Shaping a minibinder against an IraD/Gp25-like protein

A tyrosine sits on a strand of the target, a bacterial IraD/Gp25-like domain-containing protein, where two helices of a 76-residue minibinder meet it. Around it lie exposed backbone, leucines, phenylalanines and a scattering of charges. Every structure here, and every verdict on whether binding rises, falls or holds, is computed rather than measured.

Target sequence: MSTDKLGRGLRFPPVTREGFGWVEGAAAVEQSIRAILLTEPGERIARPSFGVGLRRFLFAPNSLELRTQIRAAVTEALERDEARIRLEAVTVNTDPREATVLRIALRYEILGEPGAHNLVFPFYLNGGA

Starting binder: MDFDYEFNKFLKYLKEQGLTEKELELYIRHYRHFLREIKELGLSEYDAINNFLDFMYQMSLIAELIIKEKRRRENQ

Predicted structure:
């Protein structure tokens, strides 16, 4: 499988009820957040610092130190790369059923709009050691 | 989209790249977890597809590093 055939890796534009393409408003912000979470710095030529860079964590043991490092990396990247939100909380917890899966939970508000938003993003580890 | 079909194509690719059956167990375990999660959450078809694409991208990241390391060892 060639990841280059799908542009920047395997990601496609999100699917909506109107078909493929970008969405607006809160959904567009969520898609941007997902992109930031999955992007490695250097993948965007015009924005080389963009992205969390989760690849460096894939082979680490699932420890409190790892989860703390991921939380910090996610917080820093979202505050840098997604200007439309006020990030209220980032937590990183082990999935209750699978020790190799981390749940990255975000709570945020979109600037200029009332209401809190929540996103839980699964991060799959290689299994440690 | 047929998730099983796409995932099984990915597993065949990994086996062709030299991953052992034991190494493939991680991906299968993650895929079972993914399927359970989307079923329990009751996601729309659109949300399930988007989550599957994110899942497959993450699997490819792990696989890329594993395959790169195997090639490095073979070339030393």
């Amino acid at each position: 499988m060639s990841t280059d055939k799908l542009g920047r890796g395997l990601r496609f534009p999100p699917v909506t009820r109107e078909g493929f393409g970008w969405v607006e408003g809160a959904a567009a912000v969520e898609q941007s957040i997902r992109a930031i979470l999955l992007t490695e710095p250097g993948e965007r030529i015009a924005r080389p610092s963009f992205g969390v860079g989760l690849r460096r964590f894939l082979f680490a043991p699932n420890s409190l130190e790892l989860r703390t490092q991921i939380r910090a990396a996610v917080t820093e990247a979202l505050e840098r790369d997604e200007a439309r939100i006020r990030l209220e909380a980032v937590t990183v917890n082990t999935d209750p059923r699978e020790a190799t899966v981390l749940r990255i939970a975000l709570r945020y508000e979109i600037l200029g709009e009332p209401g809190a938003h929540n996103l839980v993003f699964p991060f799959y580890l290689n299994g440690g050691a | 989209m047929d998730f099983d079909y796409e995932f099984n194509k990915f597993l065949k690719y990994l086996k062709e790249q030299g991953l052992t059956e034991k190494e493939l167990e991680l991906y299968i375990r993650h895929y079972r977890h993914f399927l359970r999660e989307i079923k329990e959450l009751g996601l729309s078809e659109y949300d399930a597809i988007n989550n599957f694409l994110d899942f497959m991208y993450q699997m490819s990241l792990i696989a890329e590093l594993i395959i790169k390391e195997k090639r490095r060892r073979e070339n030393q």

That tyrosine is the target's Tyr124. The binder's second helix runs past target residues Asp95 to Arg103, while its third lies against the target's Arg34, Leu38 and Phe59. Every substitution is in the binder, and each variant is compared with its parent, the best design so far.

Problem: What does leucine in place of His33, in the second helix, do?

Solution: The variant ranks worse. Histidine hydrogen-bonds to the target's Asp95 and rests against its Glu98 and Val101. Leucine keeps Val101 and reaches the target's Arg97, but has no hydrogen bond to offer, which probably suits this acidic spot poorly.

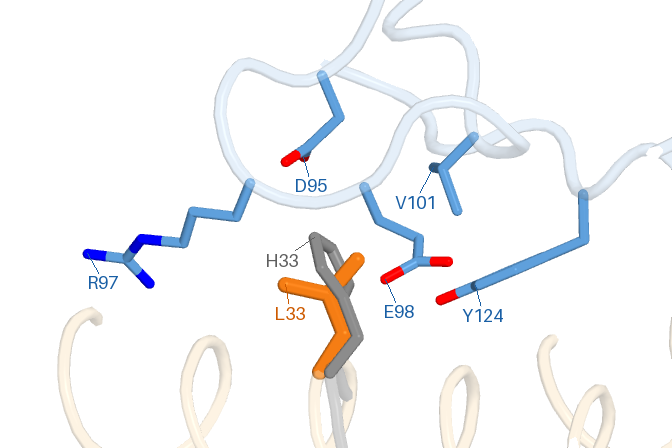
Leucine (orange) in place of His33 (gray), with the target's Asp95, Arg97, Glu98 and Val101 in blue. Throughout, dashed lines are the polar contacts of just the one model drawn; the text goes by what most predictions agree on, which may be fewer bonds.

Problem: How does the third helix take phenylalanine in place of Tyr57 together with tyrosine in place of Gln58?

Solution: It ranks far worse. In the parent, Tyr57 hydrogen-bonds to the target's Glu43, and Gln58 to the target backbone at Pro122 and Tyr124. The variant cannot be placed reliably, so its contacts are unknown, and neither substitution can be blamed alone.

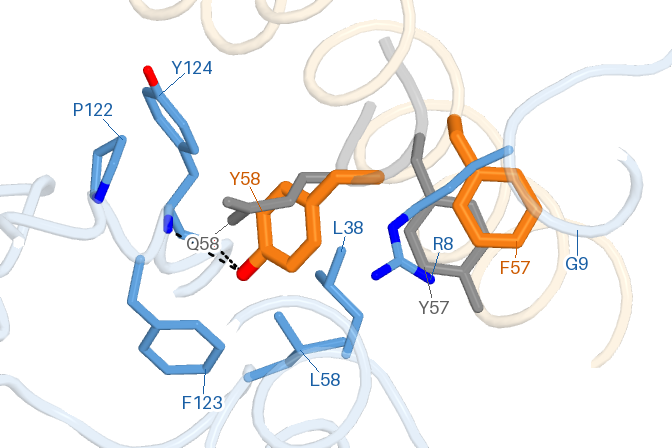
Phenylalanine in place of Tyr57 and tyrosine in place of Gln58, near the target's Leu38, Pro122 and Tyr124.

Problem: What about phenylalanine in place of Asp54, also in the third helix?

Solution: This variant is predicted to bind far worse. Aspartate forms a salt bridge with the target's Arg34 and touches its Leu38. The ring touches both but cannot pair with the charge, a likely part of the cost. The binder's Tyr57 also loses its hydrogen bond to the target's Glu43.

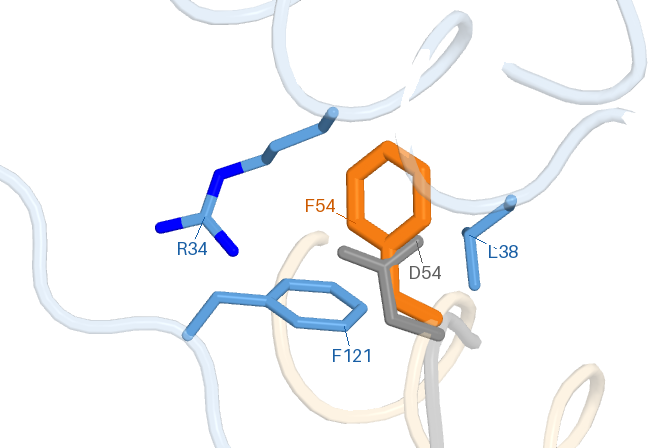
Phenylalanine in place of Asp54, with the target's Arg34, Leu38 and Phe121.

Problem: What follows from leucine in place of Gln58?

Solution: The design ranks far worse, and no dependable binding arrangement emerges. Glutamine nestles among the target's Leu38, Phe121, Phe123 and Tyr124 while hydrogen-bonding to the strand's backbone. Such greasy surroundings might seem to invite leucine, but the backbone apparently needs a polar partner.

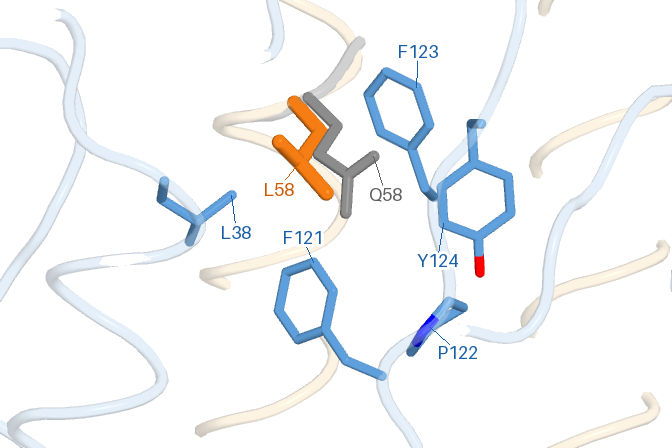
Leucine in place of Gln58, laid onto the parent's pose, with the target's Leu38 and Phe121 to Tyr124.

Problem: How does tryptophan in place of Tyr57 fare?

Solution: It ranks worse. Tyrosine lies against the target's Leu10, Arg11 and Leu38 and hydrogen-bonds to its Glu43. Tryptophan retains only Leu38, suggesting that the larger ring cannot settle into the same space.

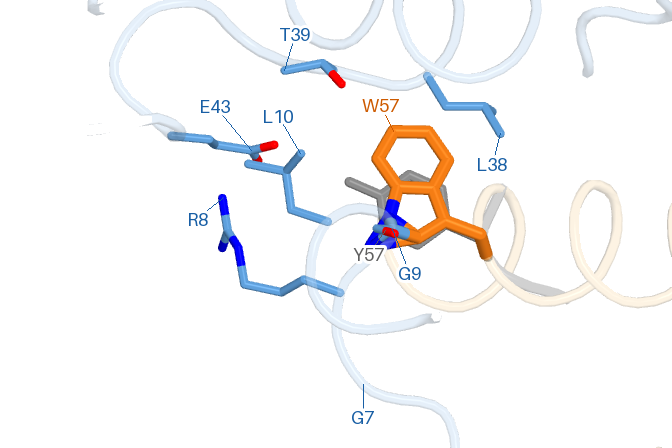
Tryptophan in place of Tyr57, with the target's Leu10, Leu38 and Glu43.

Problem: What happens with methionine in place of Leu61, further along the third helix?

Solution: The variant ranks better and becomes the parent. Leucine only grazes the target's Arg55 and Leu58, whereas methionine packs against both. Its longer, flexible chain plausibly fills a gap, although the binder's Leu53 loses touch with the target's Phe12.

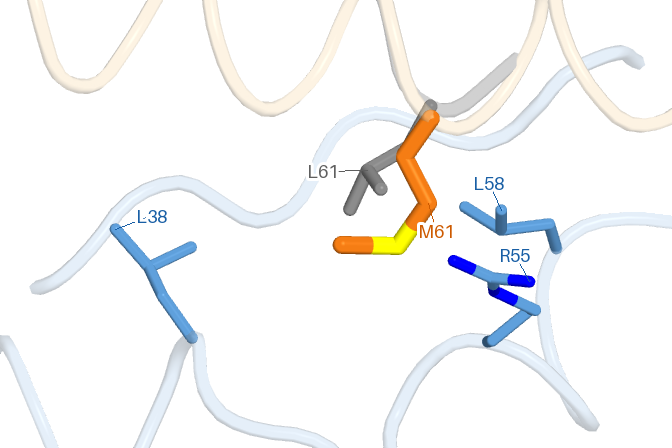
Methionine in place of Leu61, with the target's Leu38, Arg55 and Leu58.

Problem: What comes of isoleucine in place of Phe34, in the second helix, plus proline in place of Ile66, in the third?

Solution: Predicted binding is far worse. Position 34 only skims the target either way, but Ile66 leans on the target's Phe59 and proline does not. The binder also shifts. Proline may disturb the helix, or the lost ring may have supported the fold; the pair cannot be separated here.

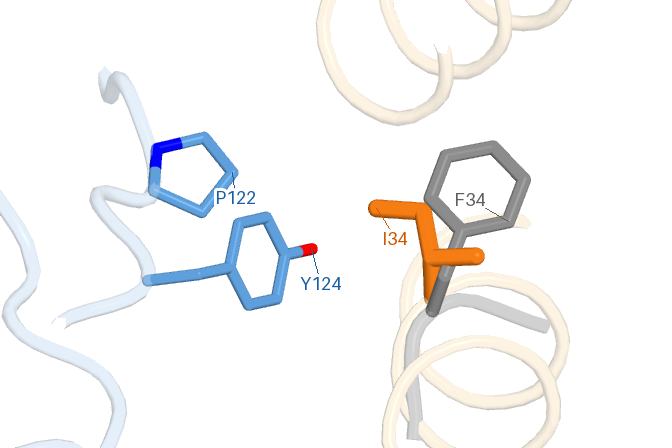
Isoleucine in place of Phe34, with the old binder laid onto the new pose beside the target's Pro122 and Tyr124.

Problem: What is the effect of glutamine in place of Leu26, in the second helix?

Solution: It ranks worse. Leucine's packing against the target's Asn126 gives way to a hydrogen bond with its Thr100, and the binder moves. The new polar contact seemingly fails to repay the lost fit.

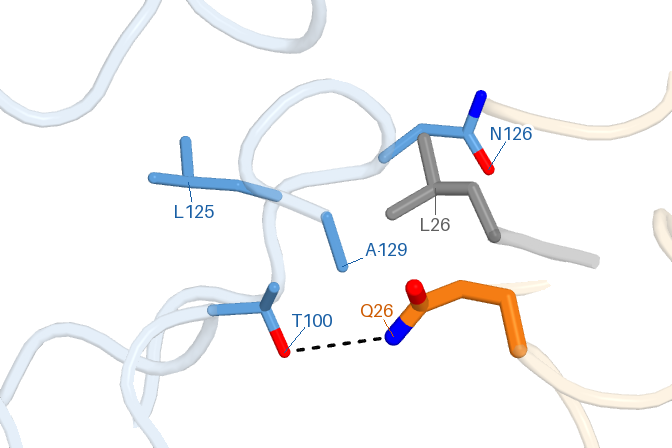
Glutamine in place of Leu26, with the target's Thr100, Leu125 and Asn126.

Problem: What about histidine in place of Ser44, in a loop, along with phenylalanine in place of Gln58?

Solution: The pair ranks far worse and yields no trustworthy placement. Ser44 has no lasting target contact, while phenylalanine cannot reproduce glutamine's hydrogen bonds to the target backbone. Position 58 is the likelier culprit, since leucine there does similar damage alone.

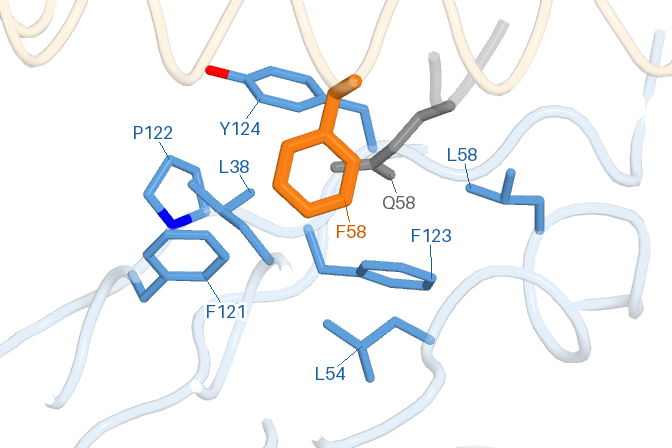
Phenylalanine in place of Gln58, with the target's Leu38, Leu58 and Phe121 to Tyr124.

Problem: How do tyrosine in place of Glu6, in the first helix, and glutamine in place of Asp47, in the third, fare together?

Solution: The variant is predicted to bind worse. Neither position holds a steady contact with the target before or after, so the contacts do not explain the result.

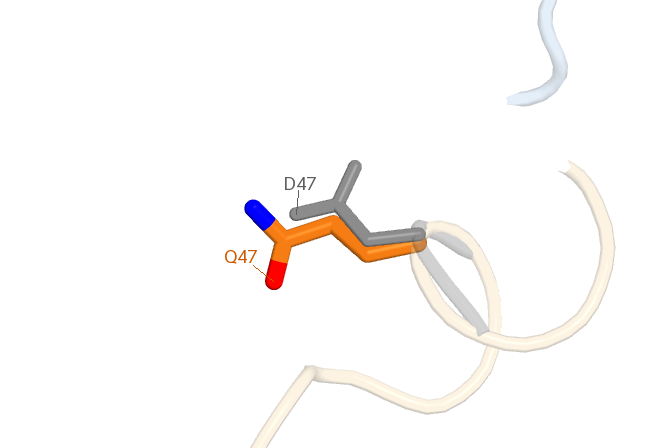
Glutamine in place of Asp47, with the old binder laid onto the new pose and no target residue near enough to draw.

Problem: What does isoleucine in place of Phe55, in the third helix, do?

Solution: It ranks far worse. Both side chains touch the target's Tyr124, but with isoleucine the binder shifts and its Gln58 stops packing against that tyrosine. The broad phenyl ring may hold this region in register in a way a shorter, branched chain cannot.

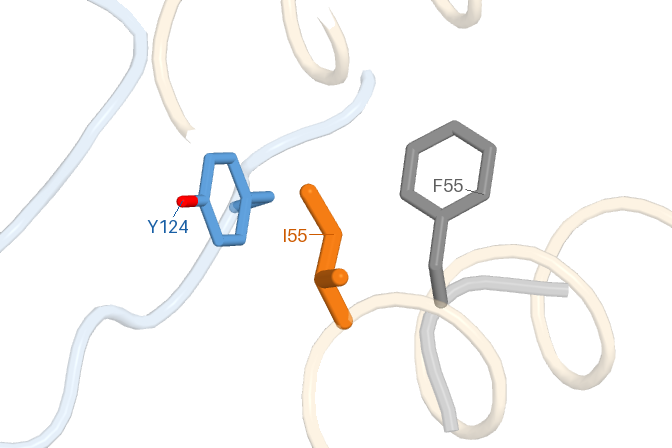
Isoleucine in place of Phe55, beside the target's Tyr124.

Problem: What happens with glutamine in place of Asp54?

Solution: This one ranks worse. Glutamine still touches the target's Leu38 and hydrogen-bonds to its Arg34, but the salt bridge is gone. A neutral partner seems to serve that arginine less well than a charged one.

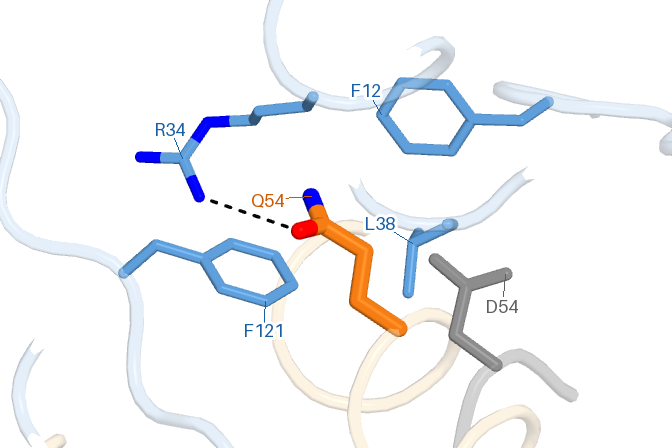
Glutamine in place of Asp54, with the target's Phe12, Arg34, Leu38 and Phe121.

Problem: How does the third helix respond to leucine in place of Met59 and proline in place of Glu64?

Solution: The design is predicted to bind far worse. Met59 touches the target's Tyr124 and Glu64 forms a salt bridge with its Arg55; neither replacement keeps a steady contact. Proline may also distort the helix, though each substitution's share is unknown.

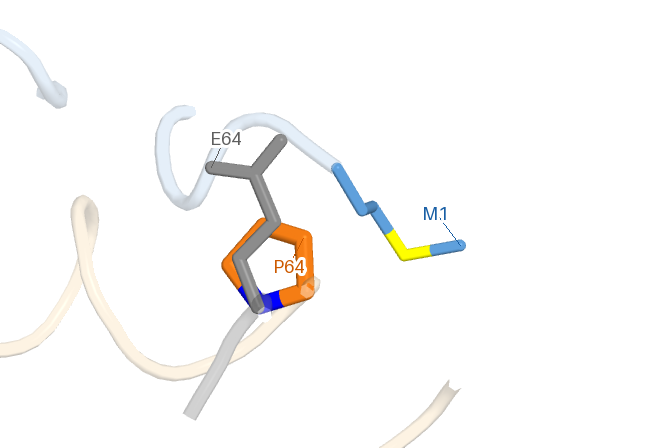
Proline in place of Glu64, with the old binder laid onto the new pose near the target's Met1.

Problem: What comes of phenylalanine in place of Glu37, in the second helix, with threonine in place of Ile49, in the third?

Solution: The variant ranks better, and both substitutions join Met61 in the parent. Glutamate pairs with the target's Arg103 but sits near its like-charged Asp95. Phenylalanine instead lies against the target's Arg103, Val120 and Pro122, and the binder shifts, bringing its His33 against the target's Tyr124. Added packing and less repulsion could explain the gain. Position 49 has no steady target contact either way, but may still contribute.

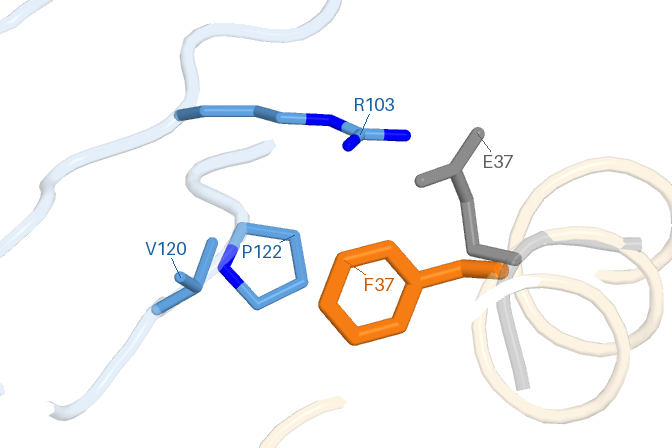
Phenylalanine in place of Glu37, with the old binder laid onto the new pose by the target's Arg103, Val120 and Pro122.

Problem: What about glutamate in place of Lys68, late in the third helix?

Solution: It ranks about the same and is not kept. Lysine has no regular partner, and glutamate gains a salt bridge to the target's Arg55. However, the binder's Glu64 loses its own bridge to that arginine, so the effects appear to cancel.

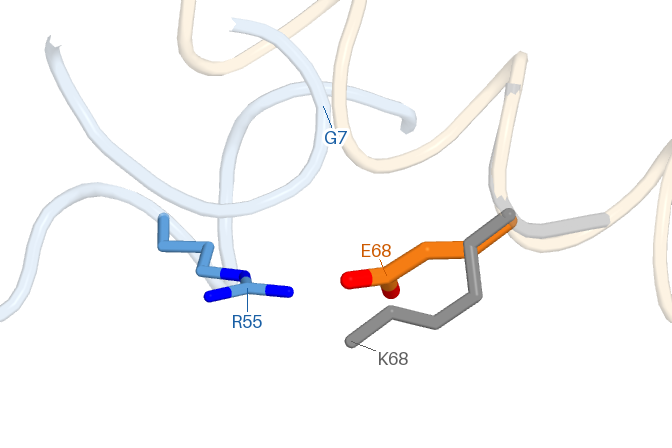
Glutamate in place of Lys68, with the target's Gly7 and Arg55.

Problem: How does aspartate in place of Leu41, in the second helix, fare?

Solution: Predicted binding is essentially unchanged, and the parent stays. Leucine makes no steady target contact here, and aspartate only brushes the target's Arg103, probably too lightly for the opposite charges to matter.

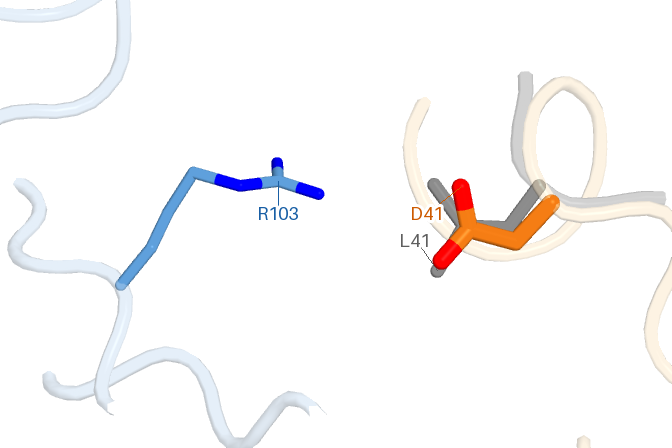
Aspartate in place of Leu41, near the target's Arg103.

Problem: What follows from glycine in place of Asp54?

Solution: The variant ranks worse. In this parent, aspartate bridges to the target's Arg34 and packs against its Leu38 and Phe121. Glycine scarcely reaches Leu38, and the binder shifts. As with phenylalanine and glutamine, the missing charge is a likely cause, and glycine may loosen the helix too.

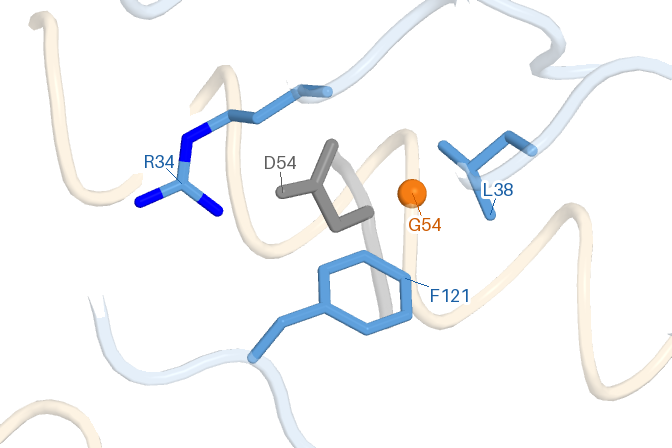
Glycine in place of Asp54, with the target's Arg34, Leu38 and Phe121.

Problem: What do valine in place of Glu40, in the second helix, and glycine in place of Ile62, in the third, do together?

Solution: They rank worse. Valine gives up a salt bridge to the target's Arg97. Glycine abandons isoleucine's packing against the target's Leu58 and Asn126, merely grazing its Gly127. Either loss could be responsible.

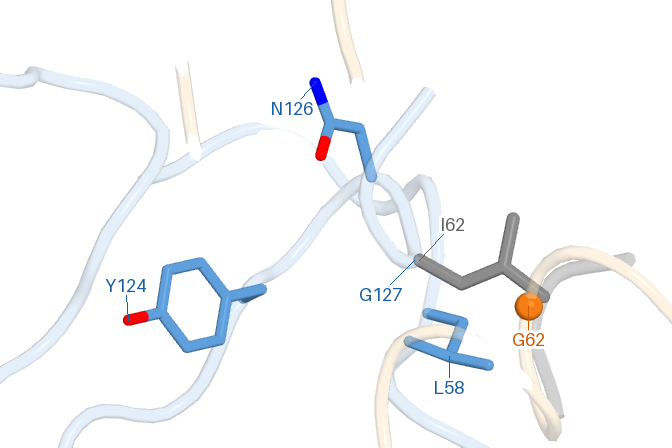
Glycine in place of Ile62, with the target's Leu58, Tyr124, Asn126 and Gly127.

Problem: What is the effect of asparagine in place of His33?

Solution: The variant is predicted to bind better and is kept. Asparagine preserves the hydrogen bond to the target's Asp95 and the packing against its Glu98 and Val101, while giving up histidine's contact with its Tyr124. The contacts alone do not explain the gain. A compact polar side chain may simply fit more easily while keeping the bond that leucine lacks.

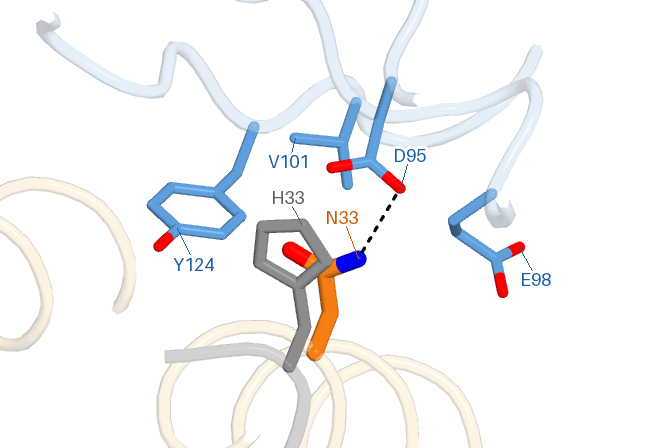
Asparagine in place of His33, with the target's Asp95, Glu98, Val101 and Tyr124.

This is the best design overall. It carries Asn33, Phe37, Thr49 and Met61, ranks far better than the start, and has a confidently predicted interface.

Final binder: MDFDYEFNKFLKYLKEQGLTEKELELYIRHYRNFLRFIKELGLSEYDATNNFLDFMYQMSMIAELIIKEKRRRENQ

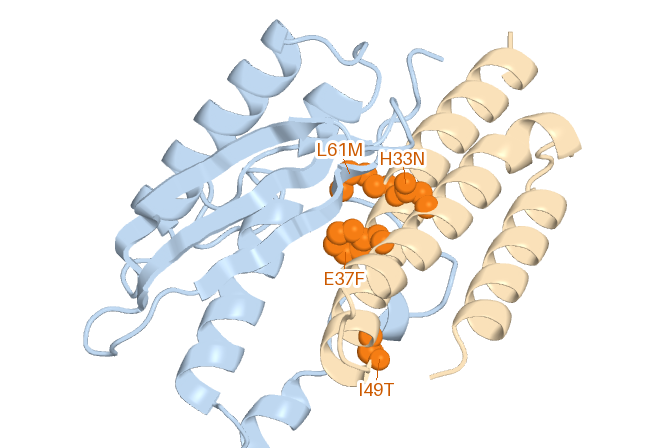
The whole final complex, with the target pale blue, the binder pale orange and the side chains that differ from the start as orange spheres.

The predictions favor a binder built around the target's strand from Phe121 to Tyr124. Glutamine at binder position 58 hydrogen-bonds to that backbone, with Phe55 and Met59 against the target's tyrosine. Binder position 54 does best with aspartate facing the target's Arg34, and position 57 with tyrosine rather than tryptophan. Methionine at 61 reaches the target's Arg55 and Leu58, and the binder's Ile62, Leu65 and Ile66 continue that hydrophobic face toward the target's Phe59.

On the binder's second helix, the predictions favor leucine at 26 and a small polar partner for the target's Asp95 at 33. Phenylalanine at 37 and an acid at 40 also appear suitable, though both positions are tested only in pairs. The changes to avoid are replacing the binder's Gln58 with a hydrophobic or aromatic residue, removing the charge of Asp54 or the ring of Phe55, and probably putting proline or glycine into the third helix.